Design notes on a three-helix minibinder against a WH1 domain

The target was a WH1 domain-containing protein from jawed vertebrates; domains of this family are best known for recognizing proline-rich segments. Every structure and every outcome in these notes was computed, not measured, so any of them may be mistaken.

Target sequence: IESSICQARATVMIYDDGNKKWLPAGAGPQAFSRVQIYHNPTNNAFRIVGRKMQTDQQVVINCPIVRGLKYNQATANFHQWRDARQVWGLNFGSKEDAALFASGMAHALEVLNSMADAGKYVFGSRLEQQRLEQQERERQEQEQQEREKQERERLERERQAAAGQEAL
Starting binder sequence: SESSFEKFVRKLNKEHEKEHKEGEKFLKILKQKLKEGASEEEIIKMVEEFGEKNPVLFLPIEDEIIKVILKQ

Backbone model:
């Protein structure tokens, strides 16, 4: 159902925010991975899948490509992007592979962003999105606190009713 | 001896370390500009210029930059 729209050879990297370092992804000895962009034409979903080129072919990345993703070509051979959990990087084996993968990513993002008017990355838009998400989180926390307060008040009324019945 | 893969990772992290020092300075400047009441347009321009000058660090530090602006 899914088909690969491009492939490139790269080492998959993950940013370790705790140690402020880039680390190779995956367990065991590090090797080049075959990194592919898969397209599901049924729903126009795209994802990045990378498999080590060793006999075990460990999957080291399986990352959906979402609208508004910033694909950052930090250097000619090192590209990076973010998902919900972490920052990923690709160290390409050649500039040809880097350019091929960047072109595939640009195509995927063009398709995804055209499906929604303002999907292209802009820092100001990312900042506004985060502001709205923070406000919604705060609203949900207030609603939960109100439910907890009401439940606590309900239990206190039950306790007082029980205490009043005993006094009678 | 060091493999070409190990050499690349070392060089990447050396470049990142250099940019991280610039990021620390940037965060201090950003906080001061926010105290001074700088407009959101000015703040966004500063962040975009920082990212152009520090391309390896930008995505790693972006969430911290946003938290500073939103006063987390």

The starting design was a 72-residue bundle of three helices, and it was the first reference. Its helix 1 lay along target strands, with binder F5 touching T11, P24 and Q30, V9 touching M13, and L12 touching W22 and F78. The loop before helix 3 placed P55 against target A74, with backbone hydrogen bonds from P55 to N72 and from V56 to Q80. Helix 3 carried L59 and P60 over the strands, then E62 and D63, which formed salt bridges with target R82 and R126. Beyond them, binder I66, I69 and L70 met the target's helix around F123, L127 and R131, where E40 of helix 2 also paired with R131. Each candidate below was built on the current reference, and replaced it only when predicted to bind better.

The first candidate carried E15K + H16M, neighbors on helix 1. E15 had only grazed target T75, while H16 had hydrogen-bonded to Y15 and to the backbone of K20, and had also lain against W22. For this binder, the association with the target was predicted to be favored over the starting design, and both changes were carried forward. M16 kept Y15 and W22 but gave up the hydrogen bonds, and K15 had no steady contact. A flexible, nonpolar side chain probably suits two aromatic neighbors, though the pair was never separated.

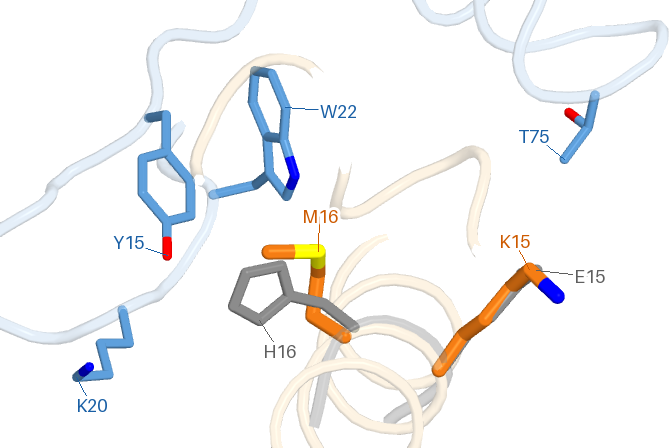
Close-up of E15K and H16M near target Y15, K20, W22 and T75, with the old side chains gray, the new ones orange and the target's residues blue. These views use one predicted model apiece and draw its polar contacts as dashes; a bond that most other predictions lack is treated as absent in the text.

The next candidate joined F5L + V9W on helix 1 with V56Y in the loop. F5 had touched T11, P24 and Q30, V9 had touched M13, and V56 had offered a backbone hydrogen bond to Q80. For binding to the target, the set was predicted to be detrimental, and the reference stayed. W9 spread over T11, M13, W22, L23, P24 and Q30, while L5 moved toward A31 and F32, and the backbone bond of residue 56 switched to W22. More contact did not mean a better prediction here; the bulk of tryptophan may have disturbed its surroundings, but the three changes cannot be told apart.

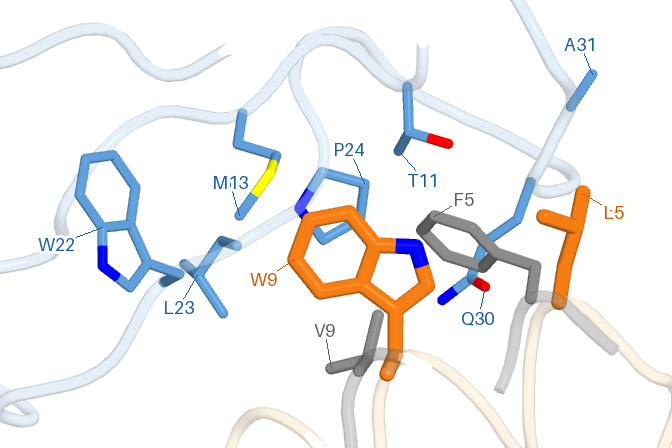
Close-up of F5L and V9W beside target T11, M13, W22, L23, P24, Q30 and A31.

I44A was then tried alone. I44, on helix 2, had rested against target F123 and G124. The complex between the target and the I44A variant was predicted to bind more tightly than the reference, so alanine was kept. A44 made only slight contact with F123, and L59 added a backbone hydrogen bond to Q80. Since direct contact shrank, the contacts do not account for the gain; the smaller side chain may have relieved some crowding.

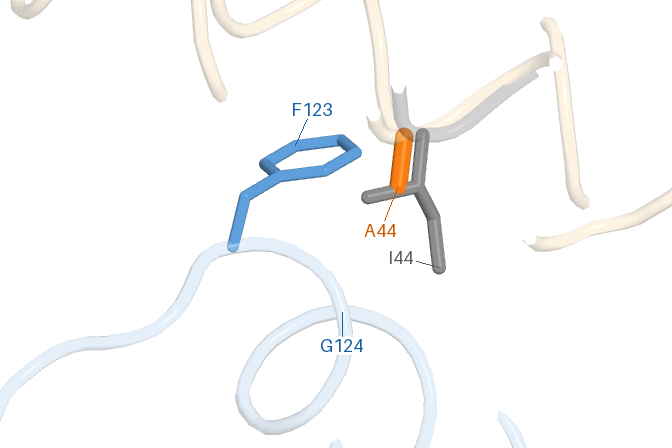
Close-up of I44A near target F123 and G124.

The following candidate combined V9M + G23A on helix 1 with I66L on helix 3. V9 had touched M13 and P24, G23 had no steady target contact, and I66 had covered F123, R126, L127 and Q130. Annotation for the binder: the three changes together were predicted to make it bind the target better, and all became part of the reference. M9 stayed on M13, A23 still touched nothing steadily, and L66 kept F123, R126 and L127. Binder F5 gained T11, M13 and P24, while N13 lost its hydrogen bond to the backbone of W22. Leucine and methionine preserved the nonpolar character of their sites, but no single change can claim the gain.

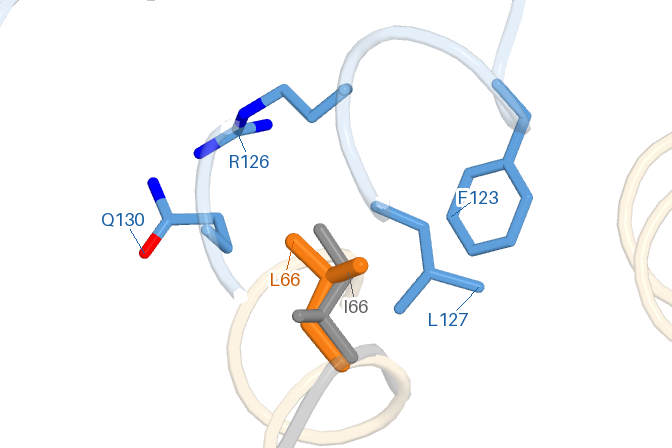
Close-up of I66L near target F123, R126, L127 and Q130.

P55M + L59H + L70Y came next. P55 had sat on A74 with its backbone bonded to N72, L59 had covered N72, Q80 and W81, and L70 had touched L127, Q130 and R131. Binding-wise, this variant was predicted to be greatly impaired, and it was dropped. M55 kept the backbone bond but lost A74; H59 hydrogen-bonded to the backbone of K70; Y70 did the same with L127 but no longer reached Q130 or R131. The salt bridge from binder E40 to R131 also vanished. Polar groups replacing leucine at two nonpolar contacts may have cost more than their new hydrogen bonds returned.

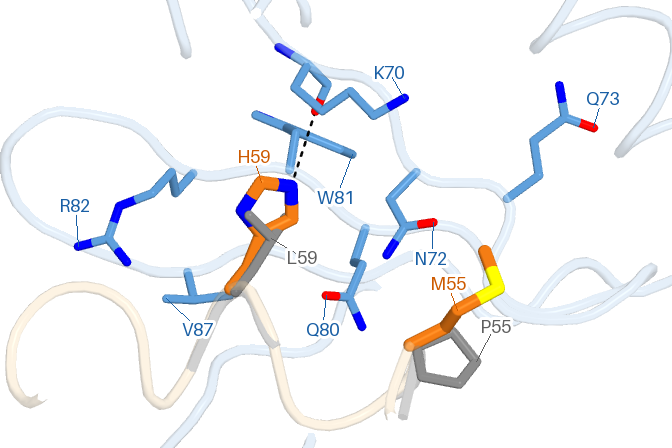
Close-up of P55M and L59H near target K70, N72, Q73, Q80, W81, R82 and V87.

Another candidate carried M9L + L12M on helix 1 and E62K on helix 3. M9 had touched M13, and L12 had touched W22 and F78. E62 had formed salt bridges with R82 and R126 and a hydrogen bond to Y121. For this binder, the association with the target was predicted to be strongly disfavored relative to the reference. The whole pose shifted: L9 only grazed M13, M12 lost W22, and K62 was left with a slight contact to R82. Placing a positive charge before two arginines is a likely contributor, although the helix 1 changes came with it.

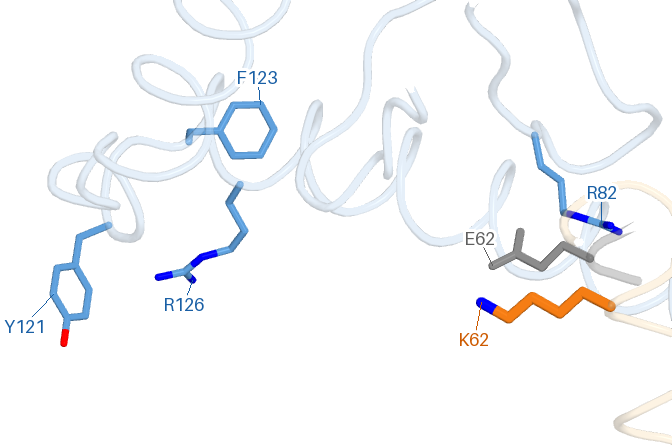
Close-up of E62K near target R82, Y121, F123 and R126.

P55V tested the loop position by itself. In the reference, P55 touched A74 and its backbone hydrogen-bonded to N72. For binding to the target, P55V was predicted to be severely detrimental. The model gave no dependable placement for the variant, so its contacts cannot be read. Proline is more rigid than valine, and losing that stiffness may have loosened the loop.

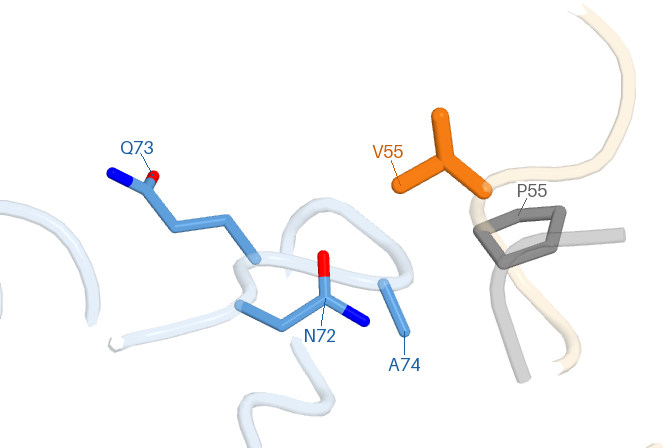
Close-up of P55V, laid onto the earlier design's pose, near target N72, Q73 and A74.

The next candidate brought together M16F, P55H and D63E. M16 had touched Y15 and W22, P55 had its usual place by N72 and A74, and D63 had bridged both R82 and R126. The complex between the target and this variant was predicted to bind far less tightly than the reference. F16 held on to Y15 and W22, but H55 lost steady contact and E63 kept only the bridge to R82. The longer acid may not fit between the two arginines as aspartate does, though three changes moved at once.

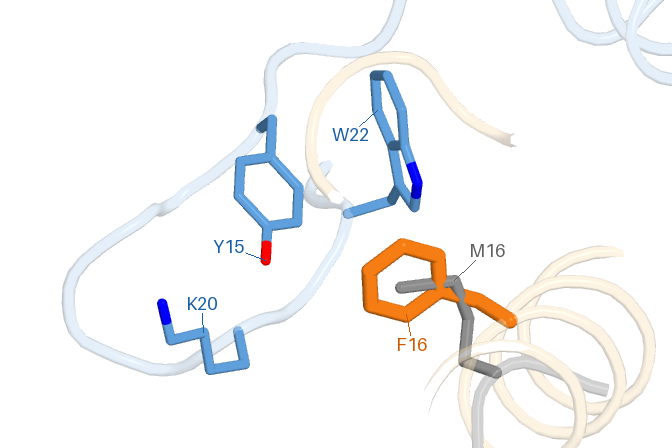
Close-up of M16F near target Y15, K20 and W22.

D63N then isolated the acid on helix 3, which had formed salt bridges with target R82 and R126. Annotation for the binder: D63N was predicted to make it bind the target much worse. N63 retained a hydrogen bond to R126 and nothing to R82. Asparagine is close to aspartate in size but carries no charge, so the negative charge itself probably matters here.

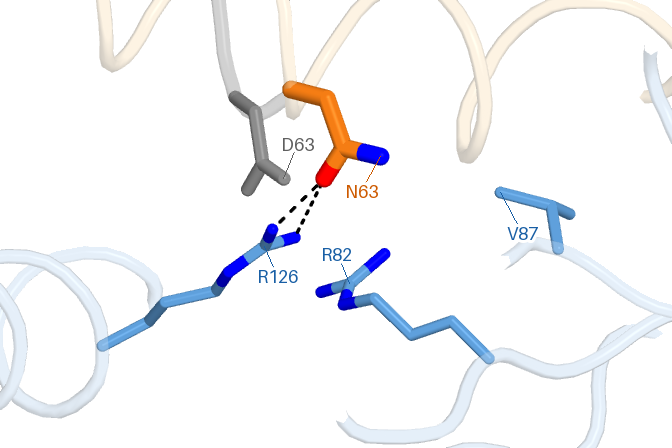
Close-up of D63N near target R82, V87 and R126.

P55S + L66D followed. P55 had touched A74 and bonded to N72 through its backbone, and L66 had covered F123, R126 and L127. Binding-wise, this variant was predicted to be badly impaired. S55 kept both of those contacts and added a hydrogen bond to the backbone of A74, whereas D66 exchanged its nonpolar contacts for a hydrogen bond to Y121. Nearby, E40 lost its salt bridge with R131, and E62 lost the one with R126. A charged group in place of leucine beside F123 and L127 is the likelier problem, but the pair was not split.

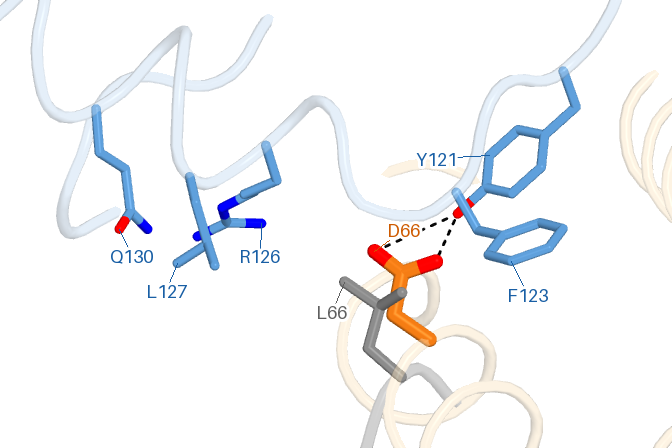
Close-up of L66D near target Y121, F123, R126, L127 and Q130.

V56E + L59A changed the loop and the start of helix 3. V56 had given a backbone hydrogen bond to Q80, and L59 had covered N72, Q80 and W81 while its backbone bonded to R82. For this binder, the association with the target was predicted to be far out of favor compared with the reference. No reliable pose came back, so no new contacts can be described. Alanine offers much less nonpolar surface than leucine, which may have weakened the hold on W81; the share due to V56E is unknown.

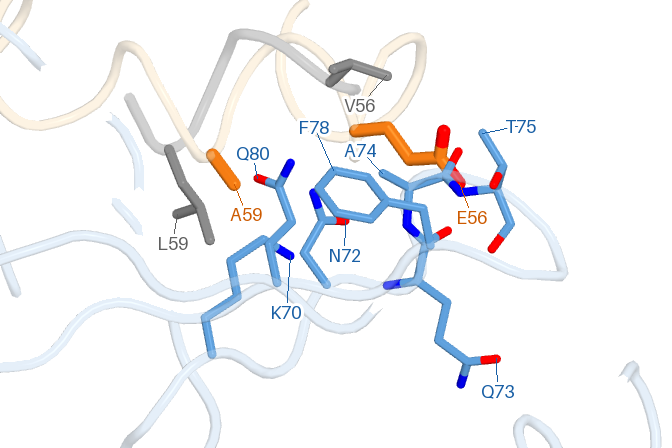
Close-up of V56E and L59A, laid onto the earlier design's pose, near target K70, N72, Q73, A74, T75, F78 and Q80.

F5V + F8L trimmed two aromatic residues on helix 1. F5 had touched T11, M13, P24 and Q30, and F8 had touched M13, F78 and N91. For binding to the target, the pair was predicted to be detrimental. V5 moved to Q30, A31 and F32, and L8 to F32 and G93. Elsewhere L12 lost W22, M16 lost Y15, and P55 lost its backbone bond to N72. Smaller side chains without rings probably filled the original site less well, letting the helix settle differently.

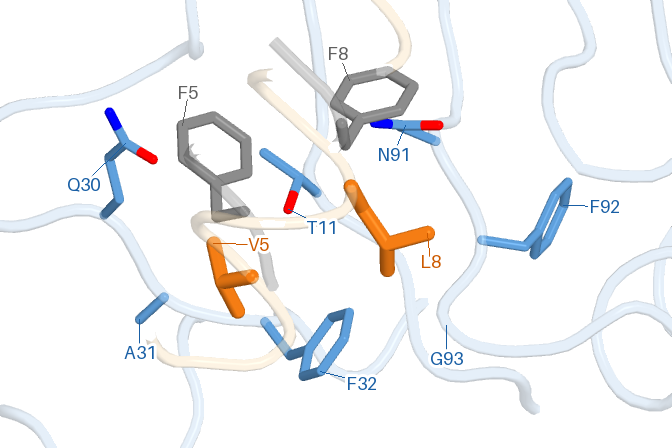
Close-up of F5V and F8L near target T11, Q30, A31, F32, N91, F92 and G93.

The next candidate held M9A + L59I + L66I. M9 had touched M13, L59 had covered N72, Q80 and W81, and L66 had covered F123, R126 and L127. The complex between the target and this variant was predicted to bind less tightly than the reference. I59 actually touched more, adding K70, R82 and V87, but A9 barely met M13 and I66 had no steady contact. The losses at 9 and 66 fit the result better than the gain at 59, though none was tested alone.

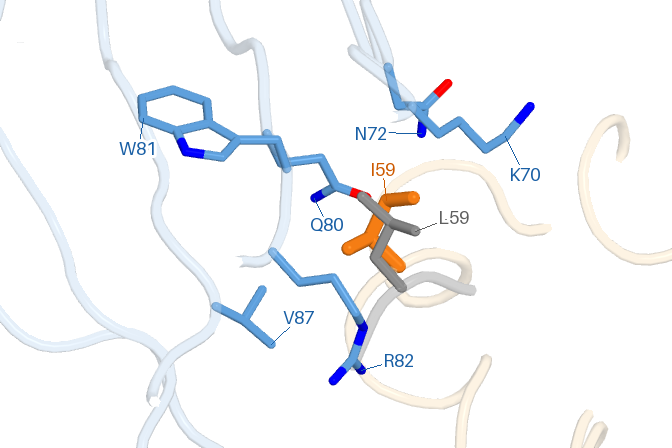
Close-up of L59I near target K70, N72, Q80, W81, R82 and V87.

L12W + E40K + L70M touched all three helices. L12 had covered W22 and F78, E40 had bridged R131 despite lying near the like-charged E128, and L70 had touched L127, Q130 and R131. Annotation for the binder: these changes were predicted to make it bind the target worse. W12 reached M13 and N91 as well, M70 kept L127 and R131, and K40 now faced R131 with a matching charge. That repulsion is a plausible cause, but the larger tryptophan also came with shifts at F5 and F8.

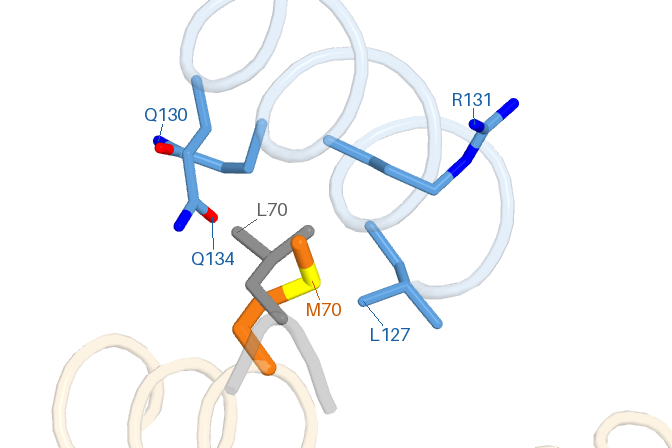
Close-up of L70M near target L127, Q130, R131 and Q134.

I65Q was a single change on helix 3, where I65 had only grazed target F123. Binding-wise, the I65Q variant was predicted to be drastically impaired, and its pose could not be trusted. So slight a contact does not explain so large a loss. Isoleucine may serve the binder's own packing, where a polar glutamine would be less at home.

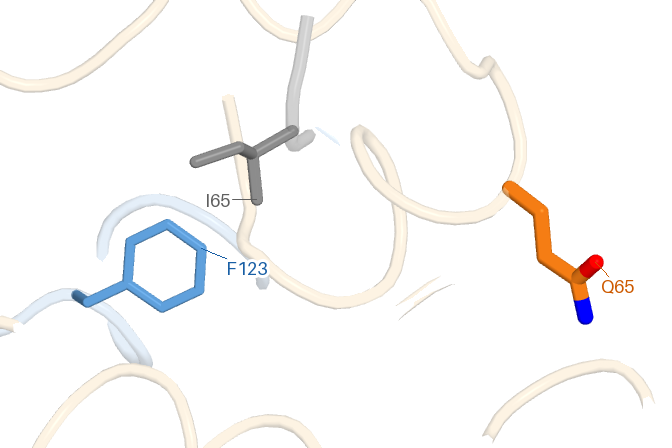
Close-up of I65Q, laid onto the earlier design's pose, near target F123.

E48L, on helix 2, replaced a residue that had made slight contact with V122 and F123. For this binder, the association with the target was predicted to be on par with the reference, which therefore stayed as it was. L48 still only brushed F123. With so little contact before or after, the loss of a charge probably had little to act on.

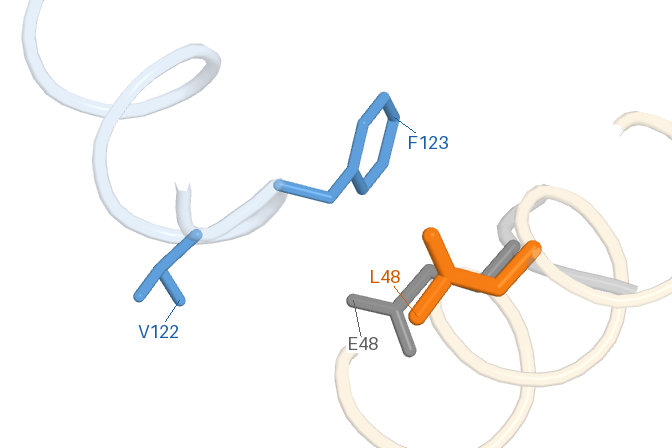
Close-up of E48L near target V122 and F123.

F5Y kept an aromatic ring where F5 had touched T11, M13, P24 and Q30. For binding to the target, F5Y was predicted to be neutral, and it was not carried forward. Y5 held M13 and Q30 but lost T11 and P24, while P60 let go of W22. The retained ring may have offset those losses.

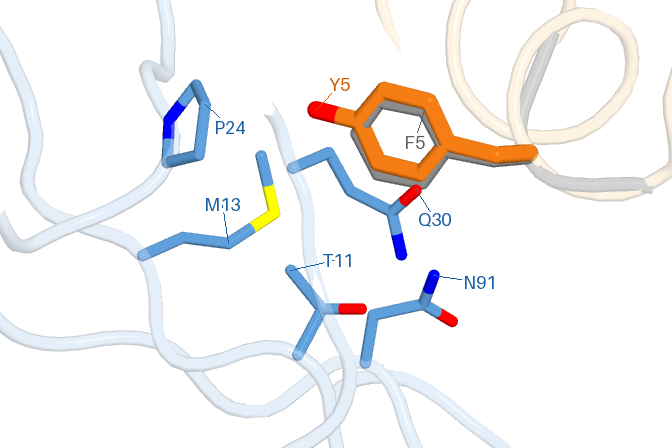
Close-up of F5Y near target T11, M13, P24, Q30 and N91.

A further candidate combined H20M + P60M + L66F. H20 had lain against target K20, P60 had touched Y15, W22 and V87, and L66 had covered F123, R126 and L127. The complex between the target and this variant was predicted to bind much less tightly than the reference. With no dependable pose, the contacts cannot say why. Phenylalanine is bulkier than leucine and may have fitted poorly at 66, but the changes at 20 and 60 are equally open to suspicion.

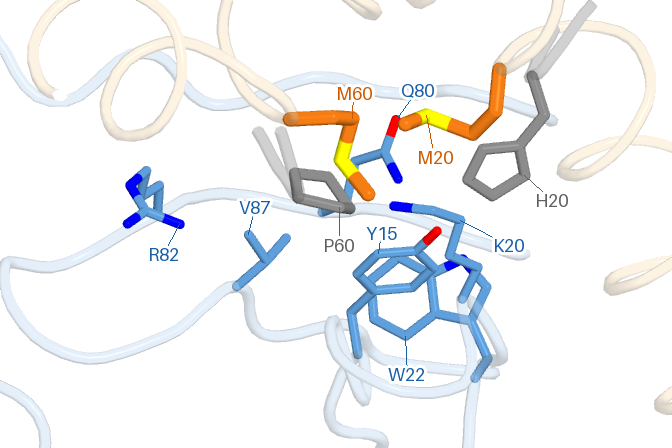
Close-up of H20M and P60M near target Y15, K20, W22, Q80, R82 and V87.

That was the last candidate. The best design overall was the reference set by V9M + G23A + I66L, which also carried E15K, H16M and I44A. It was predicted to bind far better than the starting design, with a confidently modelled interface.

Final binder sequence: SESSFEKFMRKLNKKMEKEHKEAEKFLKILKQKLKEGASEEEIAKMVEEFGEKNPVLFLPIEDEILKVILKQ

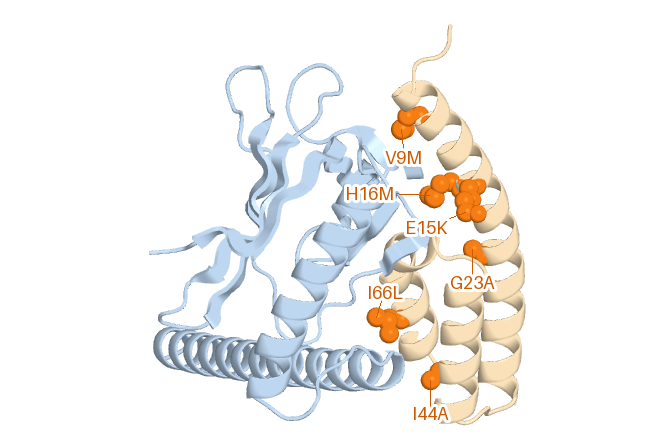
The whole final complex, with the target pale blue, the binder pale orange and the side chains that differ from the start shown as orange spheres.

Taken together, the predictions favor a binder that meets this target with three kinds of chemistry. Along helix 1, the strands want nonpolar side chains: an aromatic ring at 5, where tyrosine was about as good as phenylalanine while leucine and valine appeared only in weaker sets, and methionine at 9 and 16, near M13 and near Y15 and W22. Leucine at 12 is the safe choice, since both replacements came in losing combinations.

Helix 3 needs negative charge facing R82 and R126. Aspartate at 63 has the clearest support, because removing only its charge was predicted to be very costly; glutamate at 62 probably helps in the same way. Glutamate at 40 likely does a similar job against R131. Positive charge is best avoided at 40 and 62.

Around F123 and L127, position 66 favors leucine: aspartate, isoleucine and phenylalanine all came in losing sets, though never alone. Leucine at 59 and 70 is likewise best kept, with the same doubt. Position 44 favors small alanine, and 48 seems tolerant. Proline at 55 should stay, since valine alone was predicted to be very harmful and every other replacement sat in a losing set. Isoleucine at 65 should stay too, even though it hardly meets the target. Finally, added contact is a poor guide by itself: tryptophan at 9 and isoleucine at 59 both touched more of the target in candidates predicted to bind worse.